# Mutating a minibinder against an Actinomadura RAMA domain-containing protein

The target was a RAMA domain-containing protein from Actinomadura.

Target sequence: MIGFGDDPNSVLRRLAGLNATVSPRVGNRVEDQPNEHKDGKLLPLIEAGRLRAGDMLIWRRPRKKETYRATVTERGCIRLEDGEVFTDPSPAAAKLAGQQTNGWDAWKFDGTKLNDLK

Starting binder sequence: SPSPYEVNQVLQILDRYIEDEYLRFIEQNPDIKARYKSGKLSEKEAIELFLKVARKFPDSEYRDVIRKDMPGASEAAIEAAVAEVVRDINQ

Co-folded model of the target and the binder:
């Protein structure tokens, strides 16, 4: 994505394309993620108007020079760029870091920690 | 040598402390905050700002933060984690 698709539509498509534009029929089971149908830990934030489905979450790790992106799903789960869906932000972060991680401090919406949106 | 698990716990405390100070700095600087929210603060600039904030603290402050937040942390784990942070932020 770097340098390519930088027009205004590419930002919107990246957020939406984490779900729709990627071909769900590419022979894997991304479209059958069982957590997608469960109530996620972010659902109360959606119900309170603090988040919306499709919102992009960012986790920056400056000391490691890594940045991760994810999206909020309709039921308040978190979807990683590879399509995997987690009901809780912490296991999502732990997968990316390879170690125990507090996802409520790690993931930010619009620069605000998820923990501070509660 | 200290356990990797304990070192990781201590590293998370330090990373949280530095990030909280970095976010506080952003909140206190309206022009920087506006650029951060609008995406006009590049990834490189954000990293450089984070590292600038991290470098303000002496090693002793990092050790004190760990001892306050995790009073049972072994000295070996504290020294390993502080050394890693100081090394990484000064690269």
């Amino acid at each position: 994505m770097i340098g390519f698709g930088d027009d205004p539509n590419s930002v919107l498509r990246r957020l939406a394309g984490l779900n729709a534009t990627v071909s769900p029929r590419v022979g894997n089971r991304v479209e059958d993620q069982p957590n997608e149908h469960k109530d996620g830990k972010l659902l109360p934030l959606i119900e309170a108007g603090r988040l919306r489905a499709g919102d992009m979450l960012i986790w920056r790790r400056p000391r490691k020079k890594e940045t991760y992106r994810a999206t909020v799903t309709e039921r308040g789960c978190i979807r990683l760029e590879d399509g995997e869906v987690f009901t809780d932000p912490s296991p999502a972060a732990a997968k990316l870091a390879g170690q125990q991680t507090n996802g409520w401090d790690a993931w930010k919406f619009d620069g605000t920690k998820l923990n501070d949106l509660k | 040598s200290p356990s990797p698990y304990e070192v990781n716990q201590v590293l998370q405390i330090l990373d949280r402390y530095i990030e909280d100070e970095y976010l506080r700095f952003i909140e206190q600087n309206p022009d920087i905050k506006a650029r951060y929210k609008s995406g006009k603060l590049s990834e490189k600039e954000a990293i450089e700002l984070f590292l600038k904030v991290a470098r303000k603290f002496p090693d002793s402050e990092y050790r004190d933060v760990i001892r306050k937040d995790m009073p049972g942390a072994s000295e070996a784990a504290i020294e390993a984690a502080v050394a890693e942070v100081v090394r990484d932020i000064n690269q």

All structures and binding outcomes described here were computed predictions, not laboratory measurements.

## Trial 1: D69K + E84Q

In the starting binder, D69 on helix 4 had no lasting target contact, while E84 on helix 5 formed salt bridges with target R63 and K64. With D69K + E84Q, the complex was predicted to form about as readily, and the starting design remained the current lead. K69 stayed clear of the target and Q84 only grazed R63, suggesting that the bridges from position 84 were dispensable here.

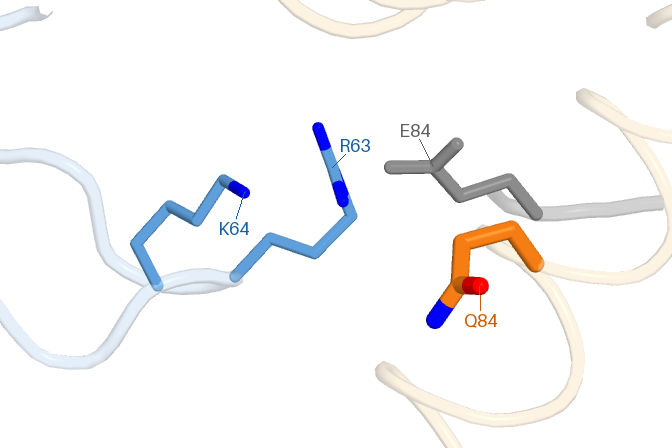
E84Q beside target R63 and K64, with the old side chain gray, the new one orange and target residues blue. Here and below, any dashes link polar atoms that lie close in one sampled model; the text goes by what most predictions agree on, which may be fewer bonds.

## Trial 2: E19P + I47L + E84D

Binder E19 paired with target K108, I47 rested on target P62, and E84 bridged to target R63 and K64. The predicted effect on binding was strongly unfavorable, and the mutations were dropped. No reliable pose emerged. Proline removes the charge at position 19 and could distort helix 1, although its effect was not isolated.

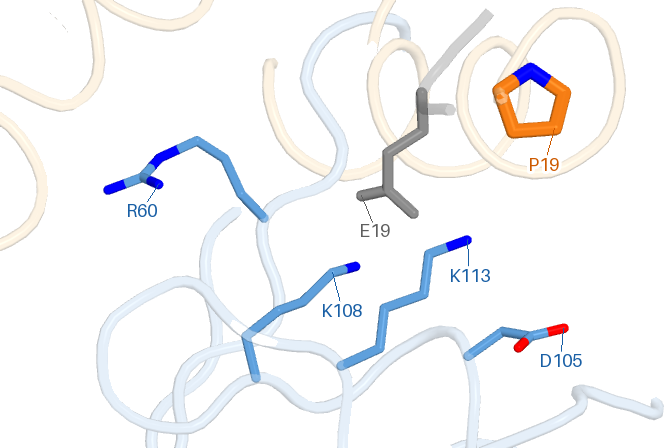
E19P laid onto the earlier pose, near target R60, D105, K108 and K113.

## Trial 3: I47M + E48D + V85F

Binder I47 on helix 3 lay against target P62, V85 on helix 5 lay against target R63, and E48 had no steady partner. Once the mutations were introduced, the modelled interaction strengthened, and this variant became the current lead.

M47 and F85 kept the same partners, and D48 remained uninvolved. Binder L11 now also met target R63, while binder K37 lost its salt bridge to target D110. Flexible methionine and a broad aromatic ring may have covered the proline and arginine better, but no single mutation could be credited.

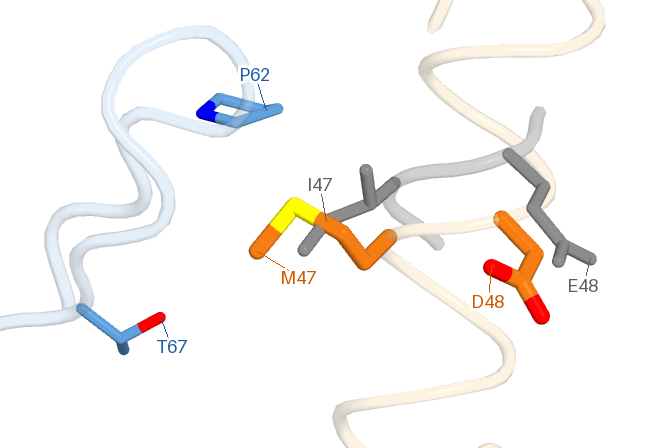
I47M and E48D, shown with target P62 and T67.

## Trial 4: N8D + L11M + Q91M

Binder N8 brushed target Q99, L11 rested on target R63, and the terminal Q91 grazed target K65. Judged against the current lead, the variant's predicted hold was looser, so it was set aside. D8 and M11 kept similar contacts, but M91 had none, and the salt bridges from binder E43 to target R69 and binder E84 to target R63 disappeared. Those indirect losses may have explained the decline.

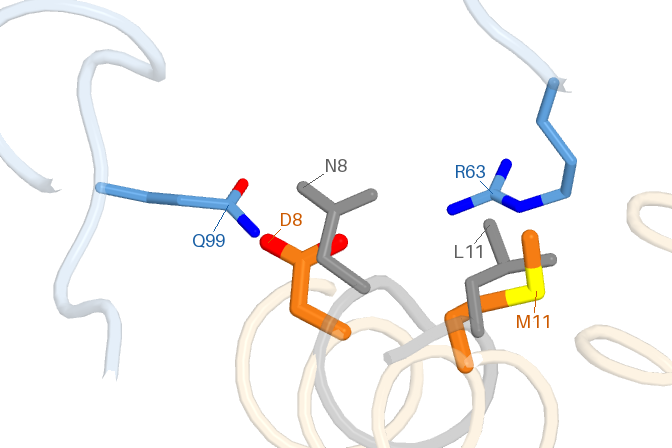
L11M and N8D beside target R63 and Q99.

## Trial 5: Y36K + F50Y + F85W

Binder Y36, F50 and F85 lay against target G111, P62 and R63, respectively. With these mutations, the binder was expected to bind worse, and the current lead stood. Y50 and W85 retained their partners, whereas K36 lost touch with the target. Losing the tyrosine's packing was a plausible cost, apparently not repaid by new salt bridges from binder E84 and D88 to target K64.

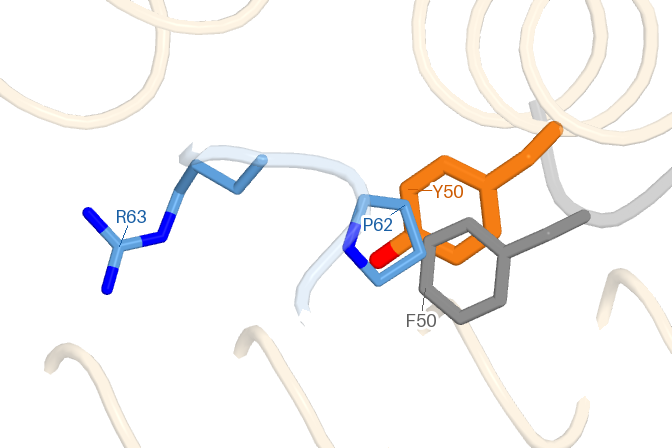
F50Y beside target P62 and R63.

## Trial 6: Q12R + Y36V + E43K

Binder Q12 skimmed target Q99 and Q100, Y36 met target G111, and E43 lay on target T67 while pairing with target R69. The variant was predicted to perform far worse than the current lead and was discarded. It could not be placed with confidence. A likely cause was the addition of positive charge against a basic surface, particularly the charge reversal opposite R69.

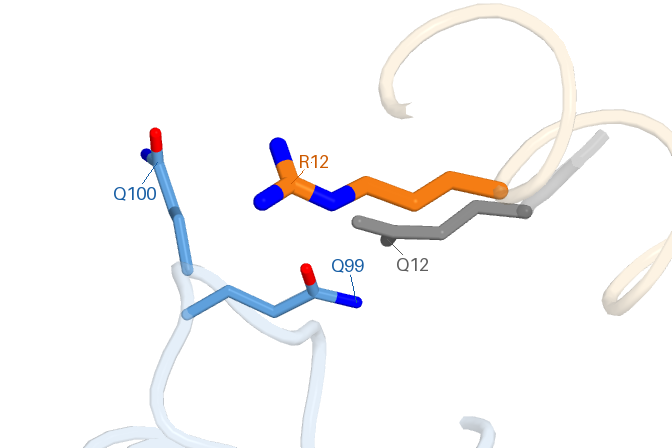
Q12R laid onto the earlier pose, near target Q99 and Q100.

## Trial 7: M47I + L51P + F85I

Binder M47 pressed against target P62, L51 lightly touched it, and F85 covered target R63. After these mutations, the complex was predicted to form less readily, leaving the current lead in place.

The binder shifted: I47 met target K65, P51 made no steady contact, and I85 stayed on R63. Binder L11 lost its packing on R63, and binder E43 its bridge to target R69. Proline may have disturbed helix 3, and the branched isoleucines may have fitted less well.

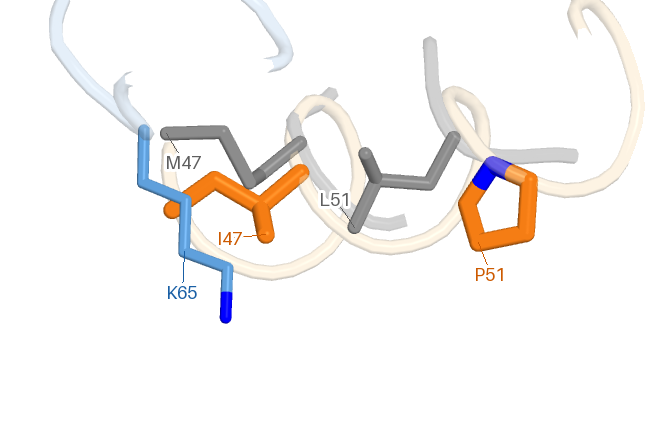
M47I and L51P near target K65, with the old binder laid onto the new pose.

## Trial 8: D15W + D20L + Y36S

Binder D15 and D20 formed salt bridges with target R63 and K113, respectively, and Y36 rested on target G111. The computed effect on binding was severely unfavorable, and the variant was not kept. With no dependable pose, new contacts could not be assigned. Hydrophobic replacements for the acids probably deprived the target's positive charges of partners, while serine offered little packing surface.

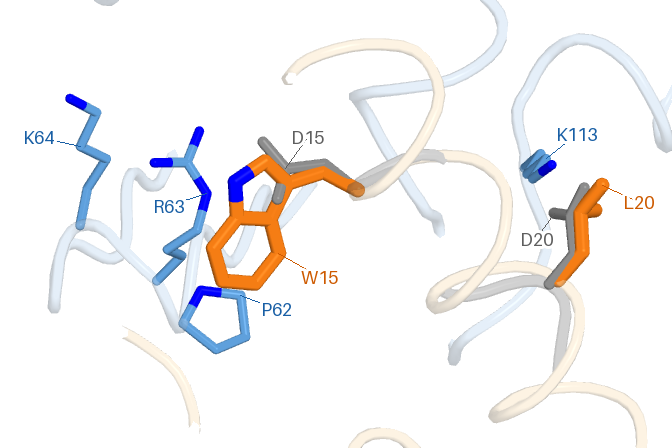
D15W and D20L laid onto the earlier pose, near target P62, R63, K64 and K113.

## Trial 9: D15E + E84K

Binder D15 and E84 each paired with target R63. Once D15E + E84K was introduced, the predicted interaction weakened greatly, and the current lead was retained. E15 preserved its salt bridge, but K84 placed a positive charge close to R63. Since neutral Q84 had been tolerated in trial 1, repulsion was a likelier explanation than simple loss of the acid, though a cost from E15 remained possible.

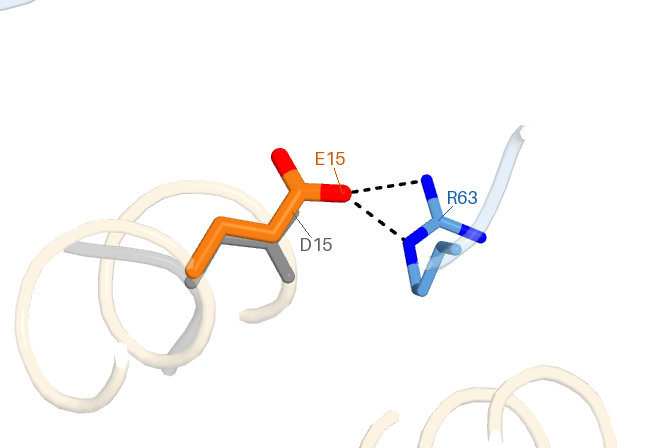
D15E beside target R63.

## Trial 10: L11I + E19A + Q28K

Binder L11 lay against target R63, E19 paired with target K108, and Q28 had no regular contact. Relative to the current lead, the variant's modelled hold was far looser, and it was dropped. No trustworthy pose was obtained. Alanine cannot form a salt bridge, which again pointed to position 19, although isoleucine might also have spoiled the packing at position 11.

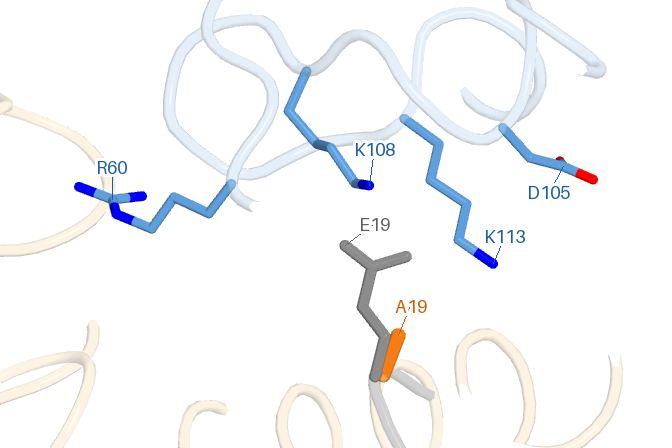
E19A laid onto the earlier pose, near target R60, D105, K108 and K113.

## Trial 11: Q12H + E19R

Binder Q12 made glancing contact with target Q99 and Q100, while E19 bridged to target K108. With these mutations, the binder was predicted to bind far worse, so the current lead stayed. Its placement on the target was uncertain. Arginine at position 19 would face a like charge, consistent with a need for an acid there, but H12 may have contributed.

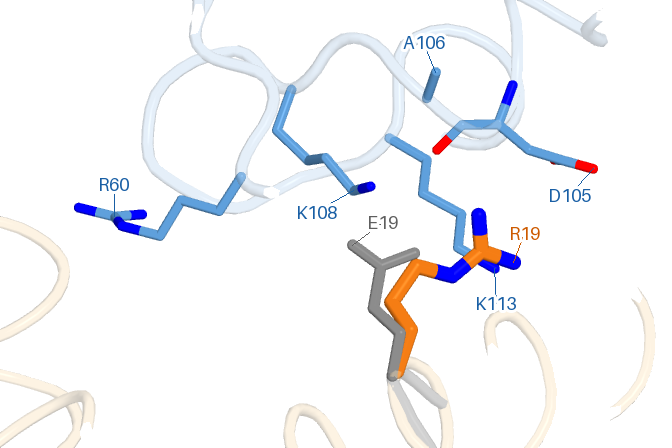
E19R laid onto the earlier pose, near target R60, D105, K108 and K113.

## Trial 12: Q12L + E84M + D88Q

Binder Q12 brushed target Q99 and Q100, and E84 and D88 formed salt bridges with target R63. The variant performed worse than the current lead in the prediction and was set aside. It adopted a different pose, with L12 grazing target R13, M84 grazing target D110, and Q88 resting on target I58 and hydrogen bonding to target R60. Neutralizing these helix 5 acids together may have released the helix from R63.

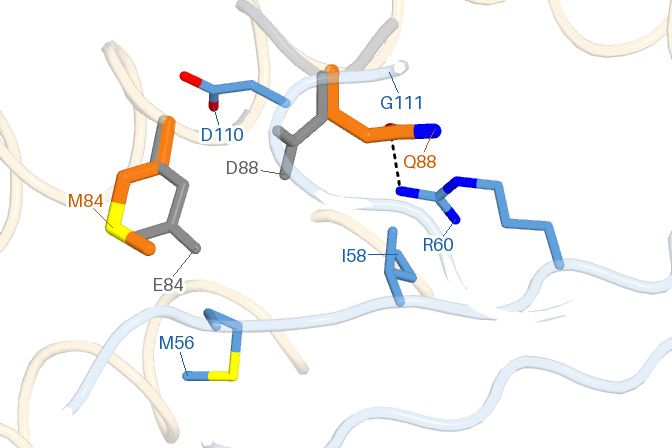
D88Q and E84M near target I58, R60 and D110, with the old binder laid onto the new pose.

## Trial 13: V10A + E19D + F57Y

Binder E19 paired with target K108, whereas V10 and the loop residue F57 had no persistent target contacts. With these mutations, the complex was predicted to form more readily, and the variant became the current lead.

D19 kept the salt bridge, A10 and Y57 stayed off the interface, and binder K37 regained its bridge to target D110. The shorter acid may have suited the spacing better, but the contacts did not clearly explain the gain.

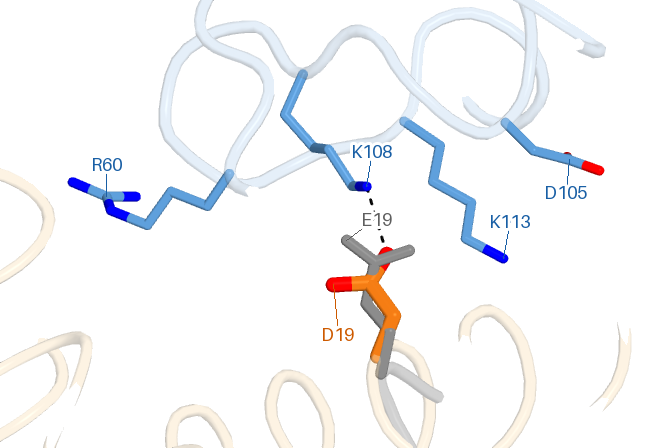
E19D among target R60, D105, K108 and K113.

## Trial 14: R16N + Y22L

On helix 1, binder R16 only skimmed target D105 and K113, and Y22 had no steady partner. The predicted effect on binding was favorable, and both mutations were carried into the current lead.

The pose shifted, settling N16 against D105 and bringing L22 into light contact with target R60 and P62. Binder N8 and Q12 gained hydrogen bonds to the target backbone at Q100 and N102, respectively, and Q12 also lay against target T101. Some contacts were lost, including the bridge from binder K37 to target D110. Smaller side chains, with less positive charge near K113, may have let helix 1 sit more snugly.

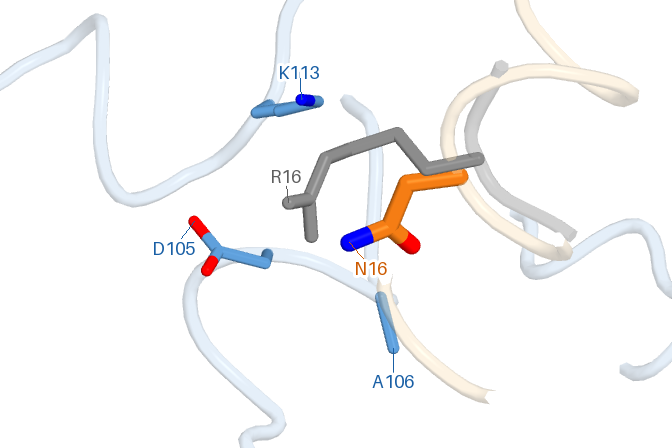
R16N near target D105, A106 and K113, with the old binder laid onto the new pose.

## Trial 15: Y5K + D19E + M47I

Binder Y5 grazed target Q100, D19 lay on target R60 and paired with target K108, and M47 nestled among target R60, P62 and K65. Once the mutations were introduced, the computed interaction weakened sharply, and they were discarded.

In a shifted pose, K5 rested on Q100, E19 kept its bridge, and I47 met P62 and K65. Neither E19 nor I47 packed against R60, and binder N8 and Q12 lost their hydrogen bonds to the Q100 backbone. The close fit of helix 1 appeared to have been disturbed.

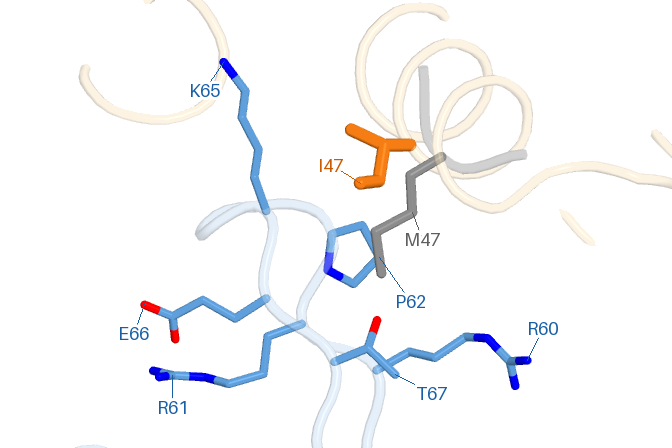
M47I beside target R60, P62, K65 and T67.

## Trial 16: D19E + M47I

This trial left binder Y5 intact and changed only D19, which touched target R60 and K108, and M47, which touched target R60, P62 and K65. Judged against the current lead, the predicted hold was far looser, and the pair was dropped.

The pose moved again. Both new residues lost R60 while keeping their other partners, and binder Q12 lost its bond to target Q100 and its packing on target T101. Y5K was therefore not needed for a large loss. Side-chain length or shape probably mattered, though the two positions were not separated.

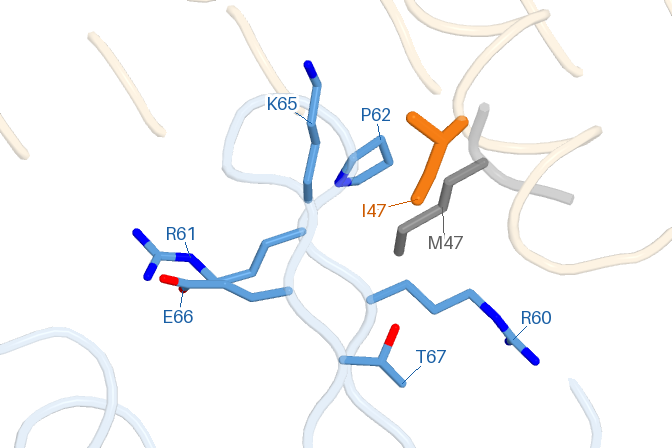
M47I with the target segment spanning R60, P62 and T67.

## Trial 17: L11I + I18F

Binder L11 rested on target R63, and I18 on target P62. With L11I + I18F, the binder was expected to bind far worse, and the current lead was kept. The pose shifted, leaving I11 only brushing R63 and F18 without a steady contact. Binder Q12 and D19 also lost packing on target T101 and R60, respectively. Altered branching and added bulk may have unseated helix 1.

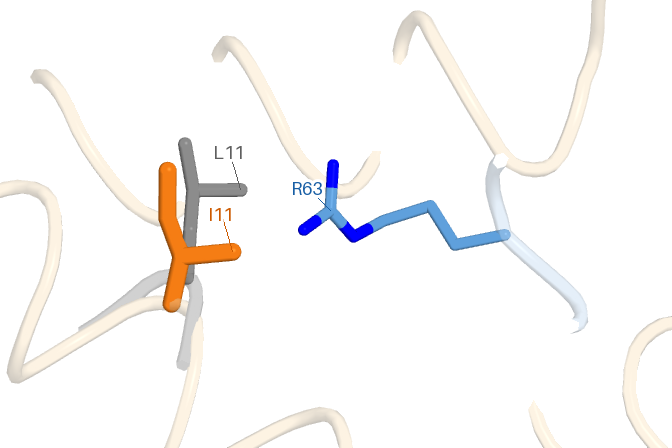
L11I beside target R63.

## The final design and what the target wanted

The best design came from trial 14. It carried V10A + R16N + E19D + Y22L + I47M + E48D + F57Y + V85F and was predicted to bind far better than the start, with a confidently modelled interface.

Final binder sequence: SPSPYEVNQALQILDNYIDDELLRFIEQNPDIKARYKSGKLSEKEAMDLFLKVARKYPDSEYRDVIRKDMPGASEAAIEAAVAEFVRDINQ

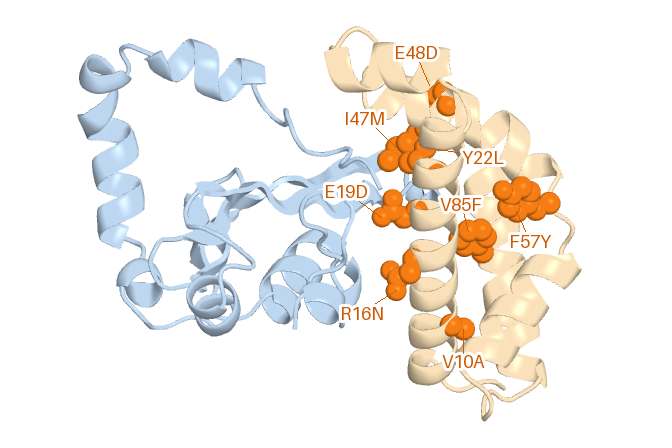
The final complex, with the target pale blue, the binder pale orange and side chains that differ from the start as orange spheres.

The predictions favored acids facing the target's basic residues: binder D15, E84 and D88 around target R63, binder D19 and D20 at target K108, and binder E43 at target R60 and R69. Every variant lacking an acid at position 19 fared far worse, always alongside other mutations, and the best designs had aspartate there.

They also favored well-fitted nonpolar side chains among these charges, with binder L11 and F85 on target R63, binder I18 on target P62, and flexible binder M47 across target R60, P62 and K65. Neutral polar residues completed the interface: binder N8 and Q12 bonded to the target's loop backbone, binder N16 met target D105, and binder Y36 bonded to target R60.

The predictions disfavored variants that put positive charge at binder positions 19, 43 or 84, removed several interface acids together, replaced Y36 or placed proline within a helix. Even conservative exchanges were costly as the pairs D19E + M47I and L11I + I18F, suggesting that this target wanted matching shape as well as complementary charge.